# Side-chain choices in a minibinder for a HIT domain-containing protein

The target is a HIT domain-containing protein from uncultured Shewanella sp.

Target sequence: MAFELDKQLEKETVKIISLPLCDVLLSKEDIGPWLILVPRVENKTEIFQLTLEDQRQLLQESSLISEMLKIEFNADKMNVAAIGNVVPQLHVHHVARFYNDAIWPKPIWGNTSGQQMSENKLNRVIEQISTYLNASSSITGL

Starting binder: MRLSDLTPRERHVAIHLFIEFQKGGGTVEQFKRALETRDMRLVRAKYLAGGGTEEAFDRIIAVVKEALERHQ

In silico complex, binder last:
């Protein structure tokens, strides 16, 4: 059976790149940046349902994303969470947090204004992230 | 030398060097020449001033060279 991205996630995000296991999605909301990793494995809602090999791969890809956001965007903290109360398909949020962001020190879930990035800002963030991740993949030979 | 052998800070530098050189359409030979330029000497100096070592910078350069060879 083929993996299919949840329609609500697809609507709310822009796909940046496919890593070996996960699609990397960027939330259109103006907080973060807020990236979402979706393992391309059918019928999974929880991390424990993945094979041990895929759990290991997910952690490696999550670490890559967290490192990129922390260093490239100078985040003060990373927030990483799998929640899934509305969209059950397994997806893992990665949010760059700043001491001066509008929601600090609360988690963003349940607390965002819903404000969207302008089209110009969205395009700049997409380009910055995709350029970095494509280069990272080229260096590793993936 | 693999990217995973670098520290996160070293990887960040390697990735940015690769990005900047790829913008110029870079071959390995062009990268080797670029290493002798004033701009690259400033990059090295800034890296060292920030607490980096010559050995670490050499590892970064090796990783970028290998990536450029694979990309050709």

All structures and binding changes here are computational predictions, not observations.

## Helix 1 and the rest of the binder's fold

The first mutant is R11N+I19D. In binder helix 1, R11 forms a salt bridge with target E67, and I19 rests against target T131 and A135. The pair is predicted to lower affinity sharply, and no reliable bound arrangement emerges. Plausibly, asparagine cannot replace the charge pairing, while aspartate puts a charge where a hydrophobic group fits.

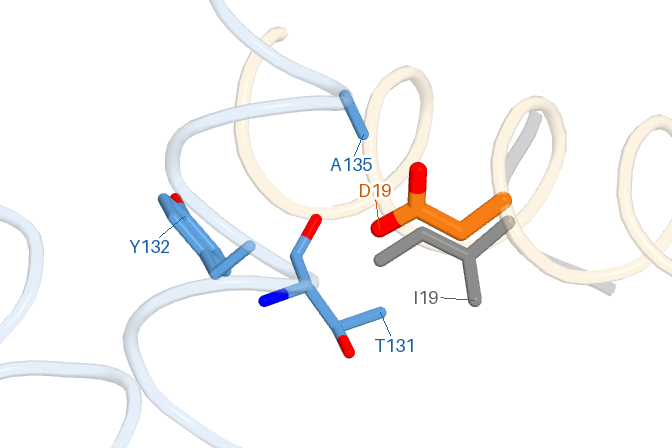
I19D, overlaid on the earlier design's pose, near target T131, Y132 and A135 (old side chain gray, new orange, target blue). These views use one predicted model apiece and draw its polar contacts as dashes; the text goes by what most predictions agree on, which may be fewer bonds.

Next comes P8V+M40Y. Binder P8 touches target E67, while M40, in helix 3, has no lasting target contact. This mutant likely ranks far above the starting binder and becomes the running best. V8 reaches target I71 as well as E67, so added hydrophobic packing may contribute, though Y40, still off the interface, could matter too. Elsewhere, binder F31 gains target I139 and L142, and K32 gains L142, while binder I15, A67 and R70 lose I139.

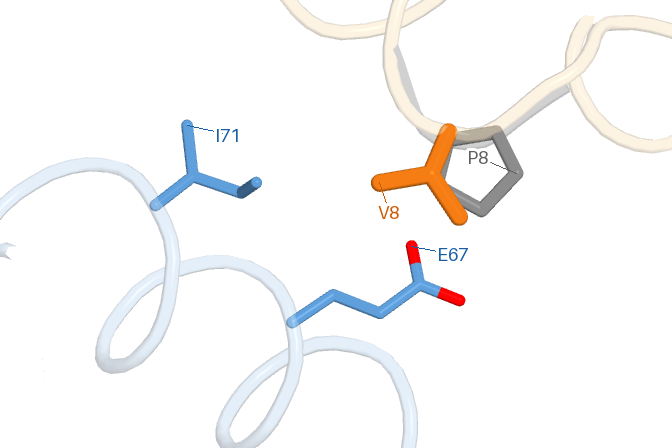
P8V beside target E67 and I71.

V13A+H71S alters binder helices 1 and 4, at residues with no steady hold on the target in the running best. The mutant is predicted to outperform that design, and both replacements are carried forward. Neither new side chain engages the target, so the contacts leave this gain unexplained.

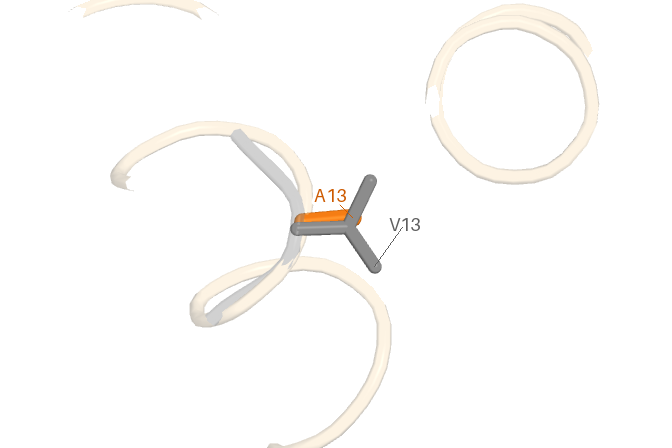
V13A, with no target residue close enough to draw.

## The face toward the target's last helix and tail

In F18T+K32N, the residues replaced are binder F18, which covers target A135, S138 and I139, and K32 of helix 2, which lies against target L142. Predicted binding drops steeply. T18 keeps only A135, and N32 merely grazes S138. Binder V8 also loses target I71, F31 loses I139, and H12 loses a hydrogen bond to target E72. The shorter, polar side chains probably cover too little of this surface.

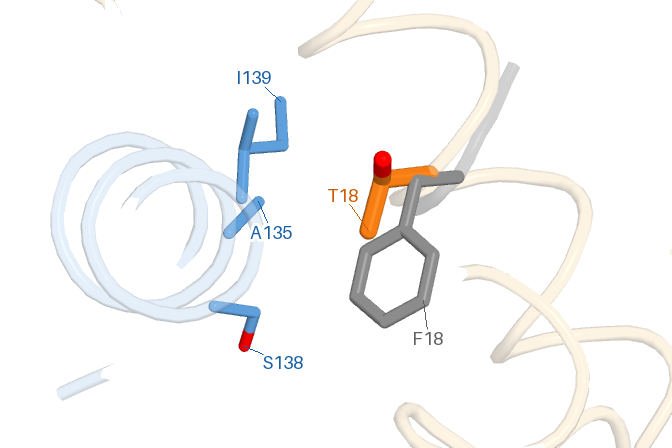
F18T beside target A135, S138 and I139.

R11Y+K32V replaces the binder's partners for target E67 and L142. Modelled affinity falls a long way. V32 still meets L142, and Y11 finds target L64 and a hydrogen bond to S136, but the salt bridge and binder H12's bond to target E72 are gone. The new contacts seem a poor trade for a charge pair.

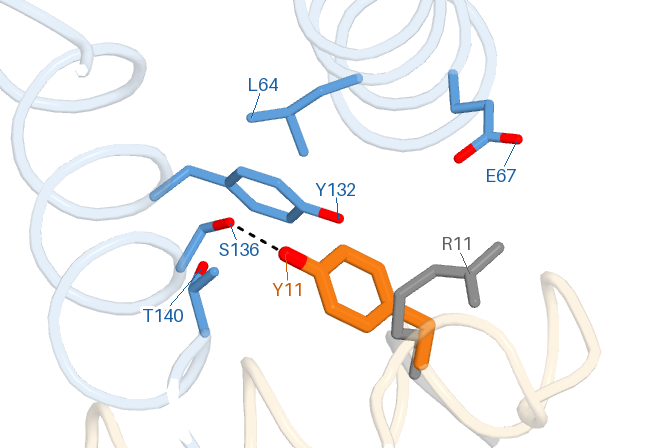
R11Y among target L64, E67, Y132, S136 and T140.

L3F+I19A changes L3, in the binder's opening loop against target I139 and T140, and I19, against target T131 and A135. The mutant likely ranks below the running best. F3 retains both partners, whereas A19 only brushes its own. Alanine may be too small to fill the space, although a cost from F3 cannot be excluded.

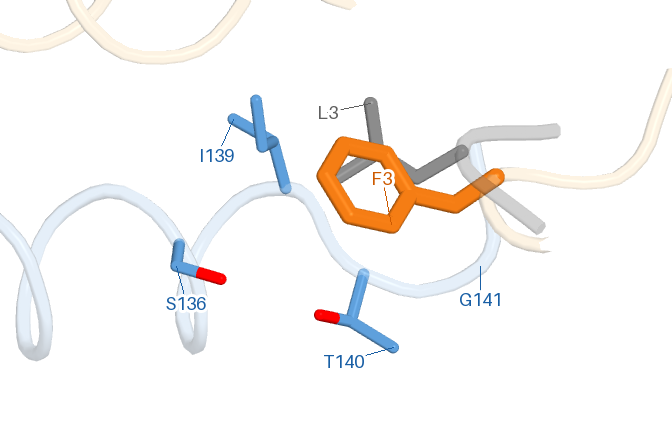
L3F near target S136, I139, T140 and G141.

R11H+F18Y revisits the binder's salt bridge to target E67 and its ring over target A135, S138 and I139. This mutant is predicted to underperform the running best. Y18 preserves the ring's contacts, but H11 only skims target L64 and S136, and binder H12 again loses its bond to target E72. Histidine is shorter than arginine and mostly neutral, making the missing salt bridge the likelier cause.

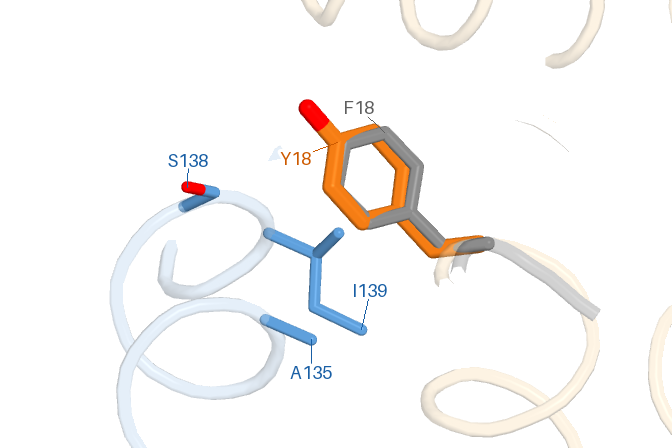
F18Y beside target A135, S138 and I139.

L3V+A14G trims binder L3, which contacts target I139 and T140, and A14 of helix 1, which just grazes I139. Expected binding goes down. V3 keeps only T140, while G14 stays marginally in touch with I139. Lost hydrophobic contact could explain this, as could glycine's tendency to destabilize helices.

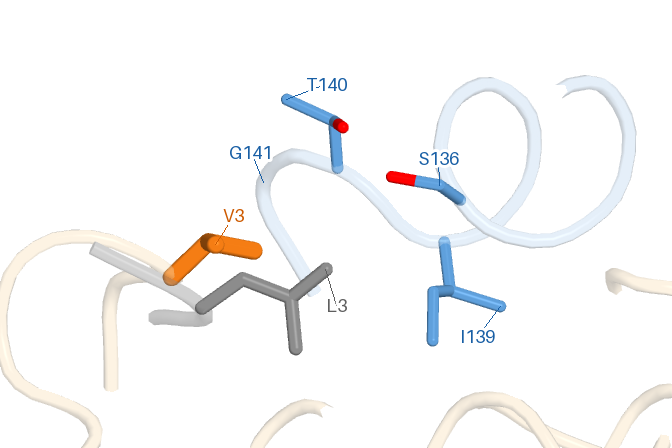
L3V near target S136, I139, T140 and G141.

I19F+K32R enlarges binder I19, on target T131 and A135, and K32, on target L142. The replacements lower predicted affinity greatly, and the model cannot place the binder with confidence. A rigid ring may crowd the space at position 19, but there are no dependable contacts to check that against.

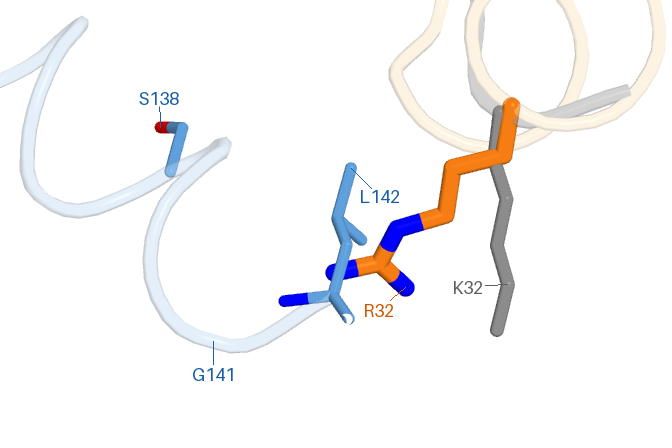
K32R, overlaid on the earlier design's pose, near target S138, G141 and L142.

A14G+K32R combines two replacements already seen, at the binder's light contact with target I139 and its packing against L142. The mutant likely ranks below the running best. Both contacts persist, so they offer no explanation, though glycine may again loosen the helix. That R32 can sit against L142 here suggests I19F was the larger problem in the previous mutant.

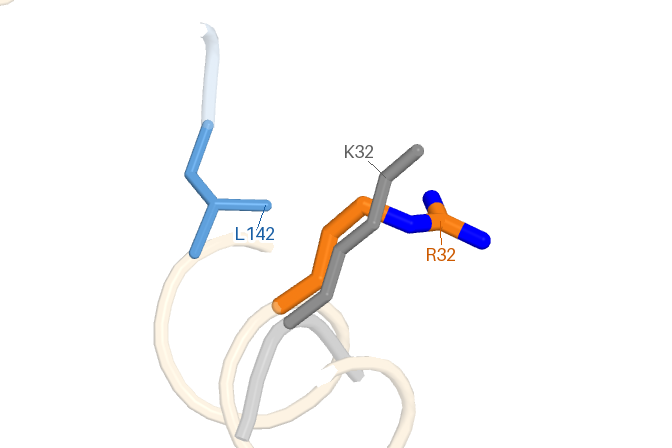
K32R beside target L142.

A14M+K23R changes two residues of binder helix 1: A14, hardly in contact with target I139, and K23, without a steady partner. The mutant is predicted to outperform the running best and takes its place. M14 packs against target L142, and R23 brushes target T131. Binder K32 trades L142 for a hydrogen bond to the backbone of target G141, and binder L3 gains a backbone-to-backbone bond with target T140. Methionine's long, flexible, nonpolar side chain may help settle the target's tail, though neither replacement is tested alone.

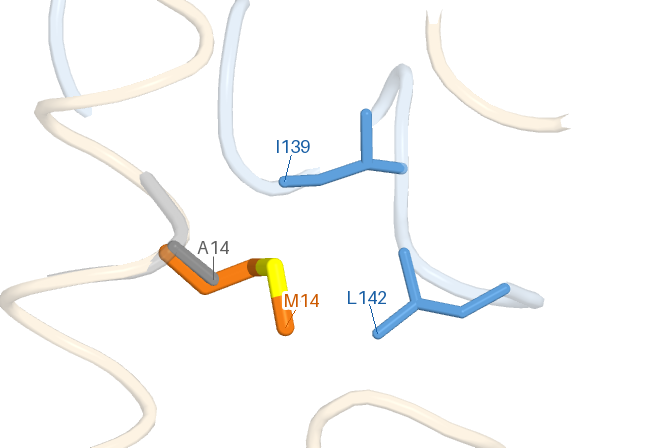
A14M near target I139 and L142.

## Positions outside the contact surface

G52L+V63K alters a binder loop and helix 4, where neither residue holds the target. Computed binding goes down. The new side chains also stay clear, yet contacts shift: binder M14 loses target L142, and K32 returns from target G141 to L142. Binder R2 gains a backbone bond with L142, and V28 packs against target S138. The effect is presumably indirect, perhaps because loop glycines often adopt shapes that leucine tolerates poorly.

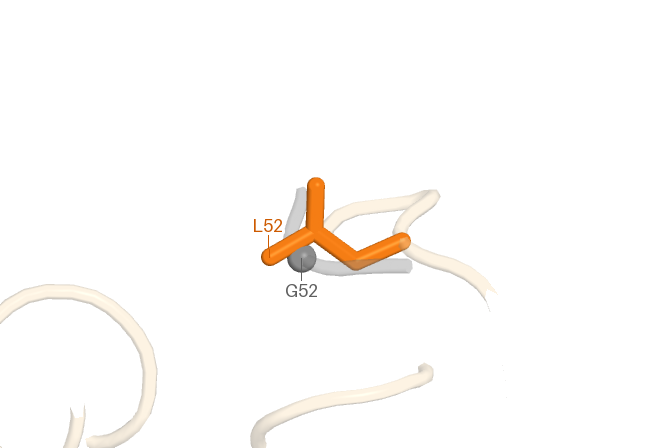
G52L, with no target residue close enough to draw.

S4M+E36R changes the binder's opening loop and helix 2, again at residues lacking stable target contacts. Predicted affinity is essentially unchanged, and the running best stays. Neither M4 nor R36 finds a lasting partner, which probably explains why even a charge reversal matters so little.

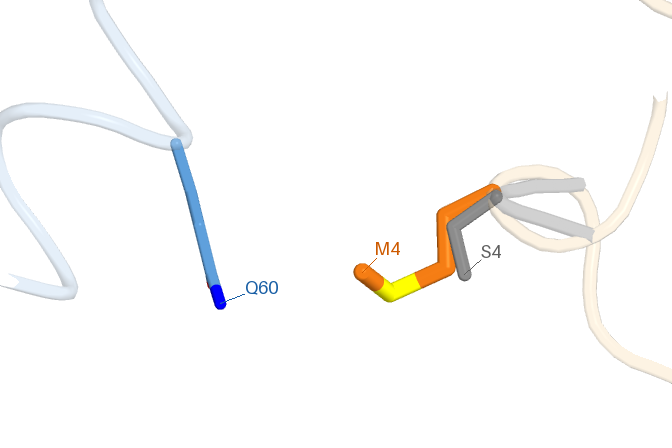
S4M near target Q60.

## The two sides of the interface: target E72 and the tail

H12V+E36R pairs that same reversal with a replacement of binder H12, which packs against target I71 and hydrogen-bonds to E72. The mutant likely ranks below the running best. V12 keeps I71 but has no polar group to offer E72, and R36 stays off the target. Since E36R just appeared in a neutral mutant, the lost bond is the probable cause.

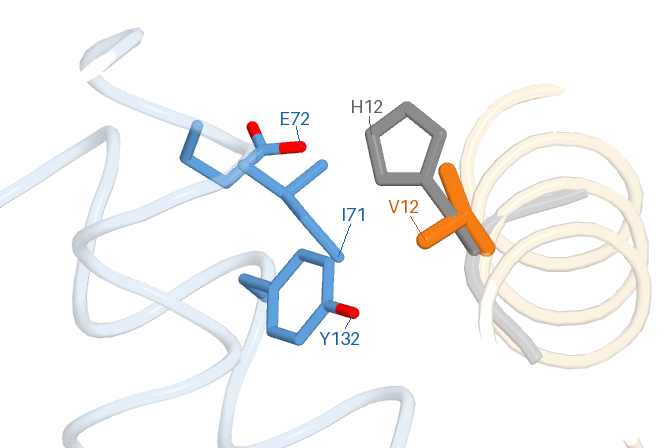
H12V near target I71, E72 and Y132.

R9F+H12V replaces binder R9, which has no steady partner, along with H12, the contact for target I71 and E72. It is predicted to underperform the running best. F9 finds no partner either, and V12 again keeps only I71. A repeated loss with a different companion strengthens the case for histidine's hydrogen bond.

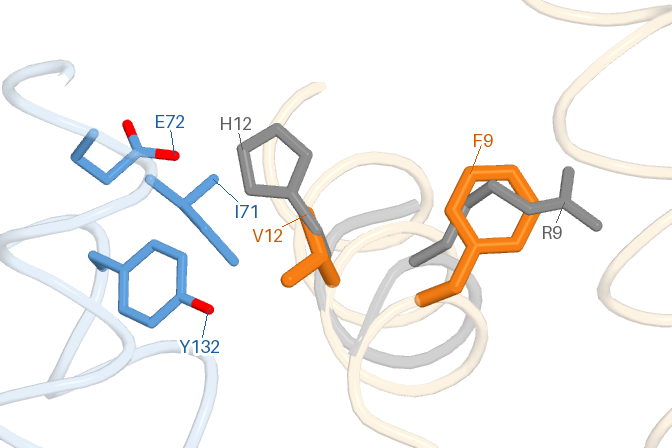
H12V and R9F, shown with target I71, E72 and Y132.

H16I+F18H replaces binder H16, also hydrogen-bonded to target E72, and F18, over target A135, S138 and I139. Predicted binding falls steeply, with no trustworthy placement of the binder. Isoleucine's side chain cannot hydrogen-bond, and histidine is smaller and more polar than phenylalanine, so either could be responsible.

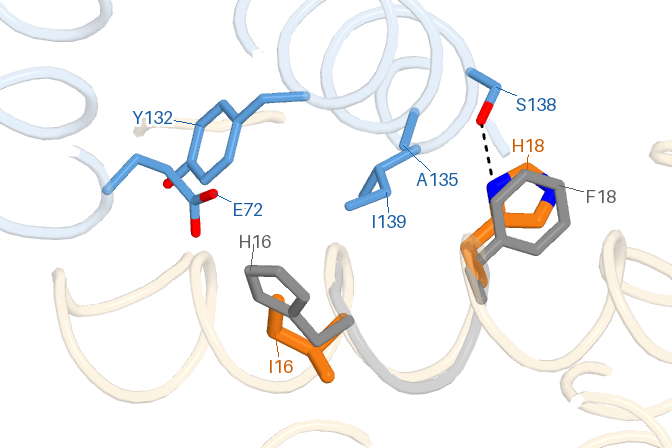
F18H and H16I, shown with target E72, Y132, A135, S138 and I139.

L3Y+V28R changes binder L3, now lying against target S136, I139 and T140, and V28 of helix 2, which grazes target S138. The pair lowers modelled affinity. Y3 hydrogen-bonds to S136 and keeps I139 and T140, while R28 bonds to the S138 backbone and packs against S138 and L142. Binder M14 and I15 gain target I139, and K32 regains L142. However, binder M1 loses its backbone bond with L142, M14 leaves L142, and K32 loses its bond to target G141. The bulkier residues may disturb the tail's fit more than their new contacts repay.

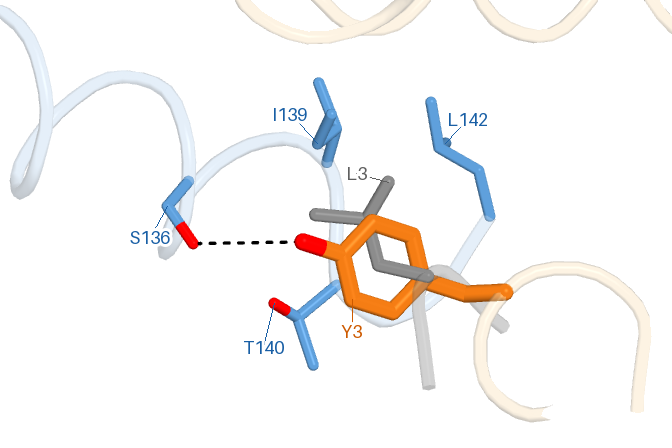
L3Y near target S136, I139, T140 and L142.

## What this target wants

The best design overall carries P8V+V13A+A14M+K23R+M40Y+H71S. It has a confidently modelled interface and is predicted to bind far better than the start.

Final binder: MRLSDLTVRERHAMIHLFIEFQRGGGTVEQFKRALETRDYRLVRAKYLAGGGTEEAFDRIIAVVKEALERSQ

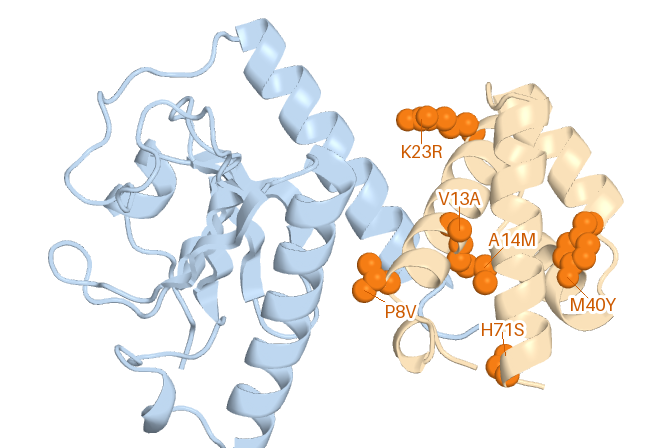
The final complex, with the target pale blue, the binder pale orange and side chains that differ from the start as orange spheres.

The predictions favor a binder whose helix 1 meets the target's acidic residues with polar partners: arginine at 11 for target E67, and histidines at 12 and 16 for target E72. Its other main contacts are hydrophobic: binder V8 on target E67 and I71, I15 on Y132 and S136, an aromatic ring at 18 over A135, S138 and I139, and a medium-sized isoleucine at 19 on T131 and A135.

At the target's tail, they favor binder L3 and F31 against target I139 and M14 against L142, with hydrogen bonds from binder M1, L3 and K32 to the backbone of target L142, T140 and G141, respectively.

They disfavor losing the charge at binder position 11, removing hydrogen bonding at 12 or 16, shrinking 18, putting a charged, tiny or bulky residue at 19, glycine at 14, and smaller or aromatic substitutes for L3. Because every mutant carries two replacements, these preferences remain inferences, best supported where a position changes with different companions.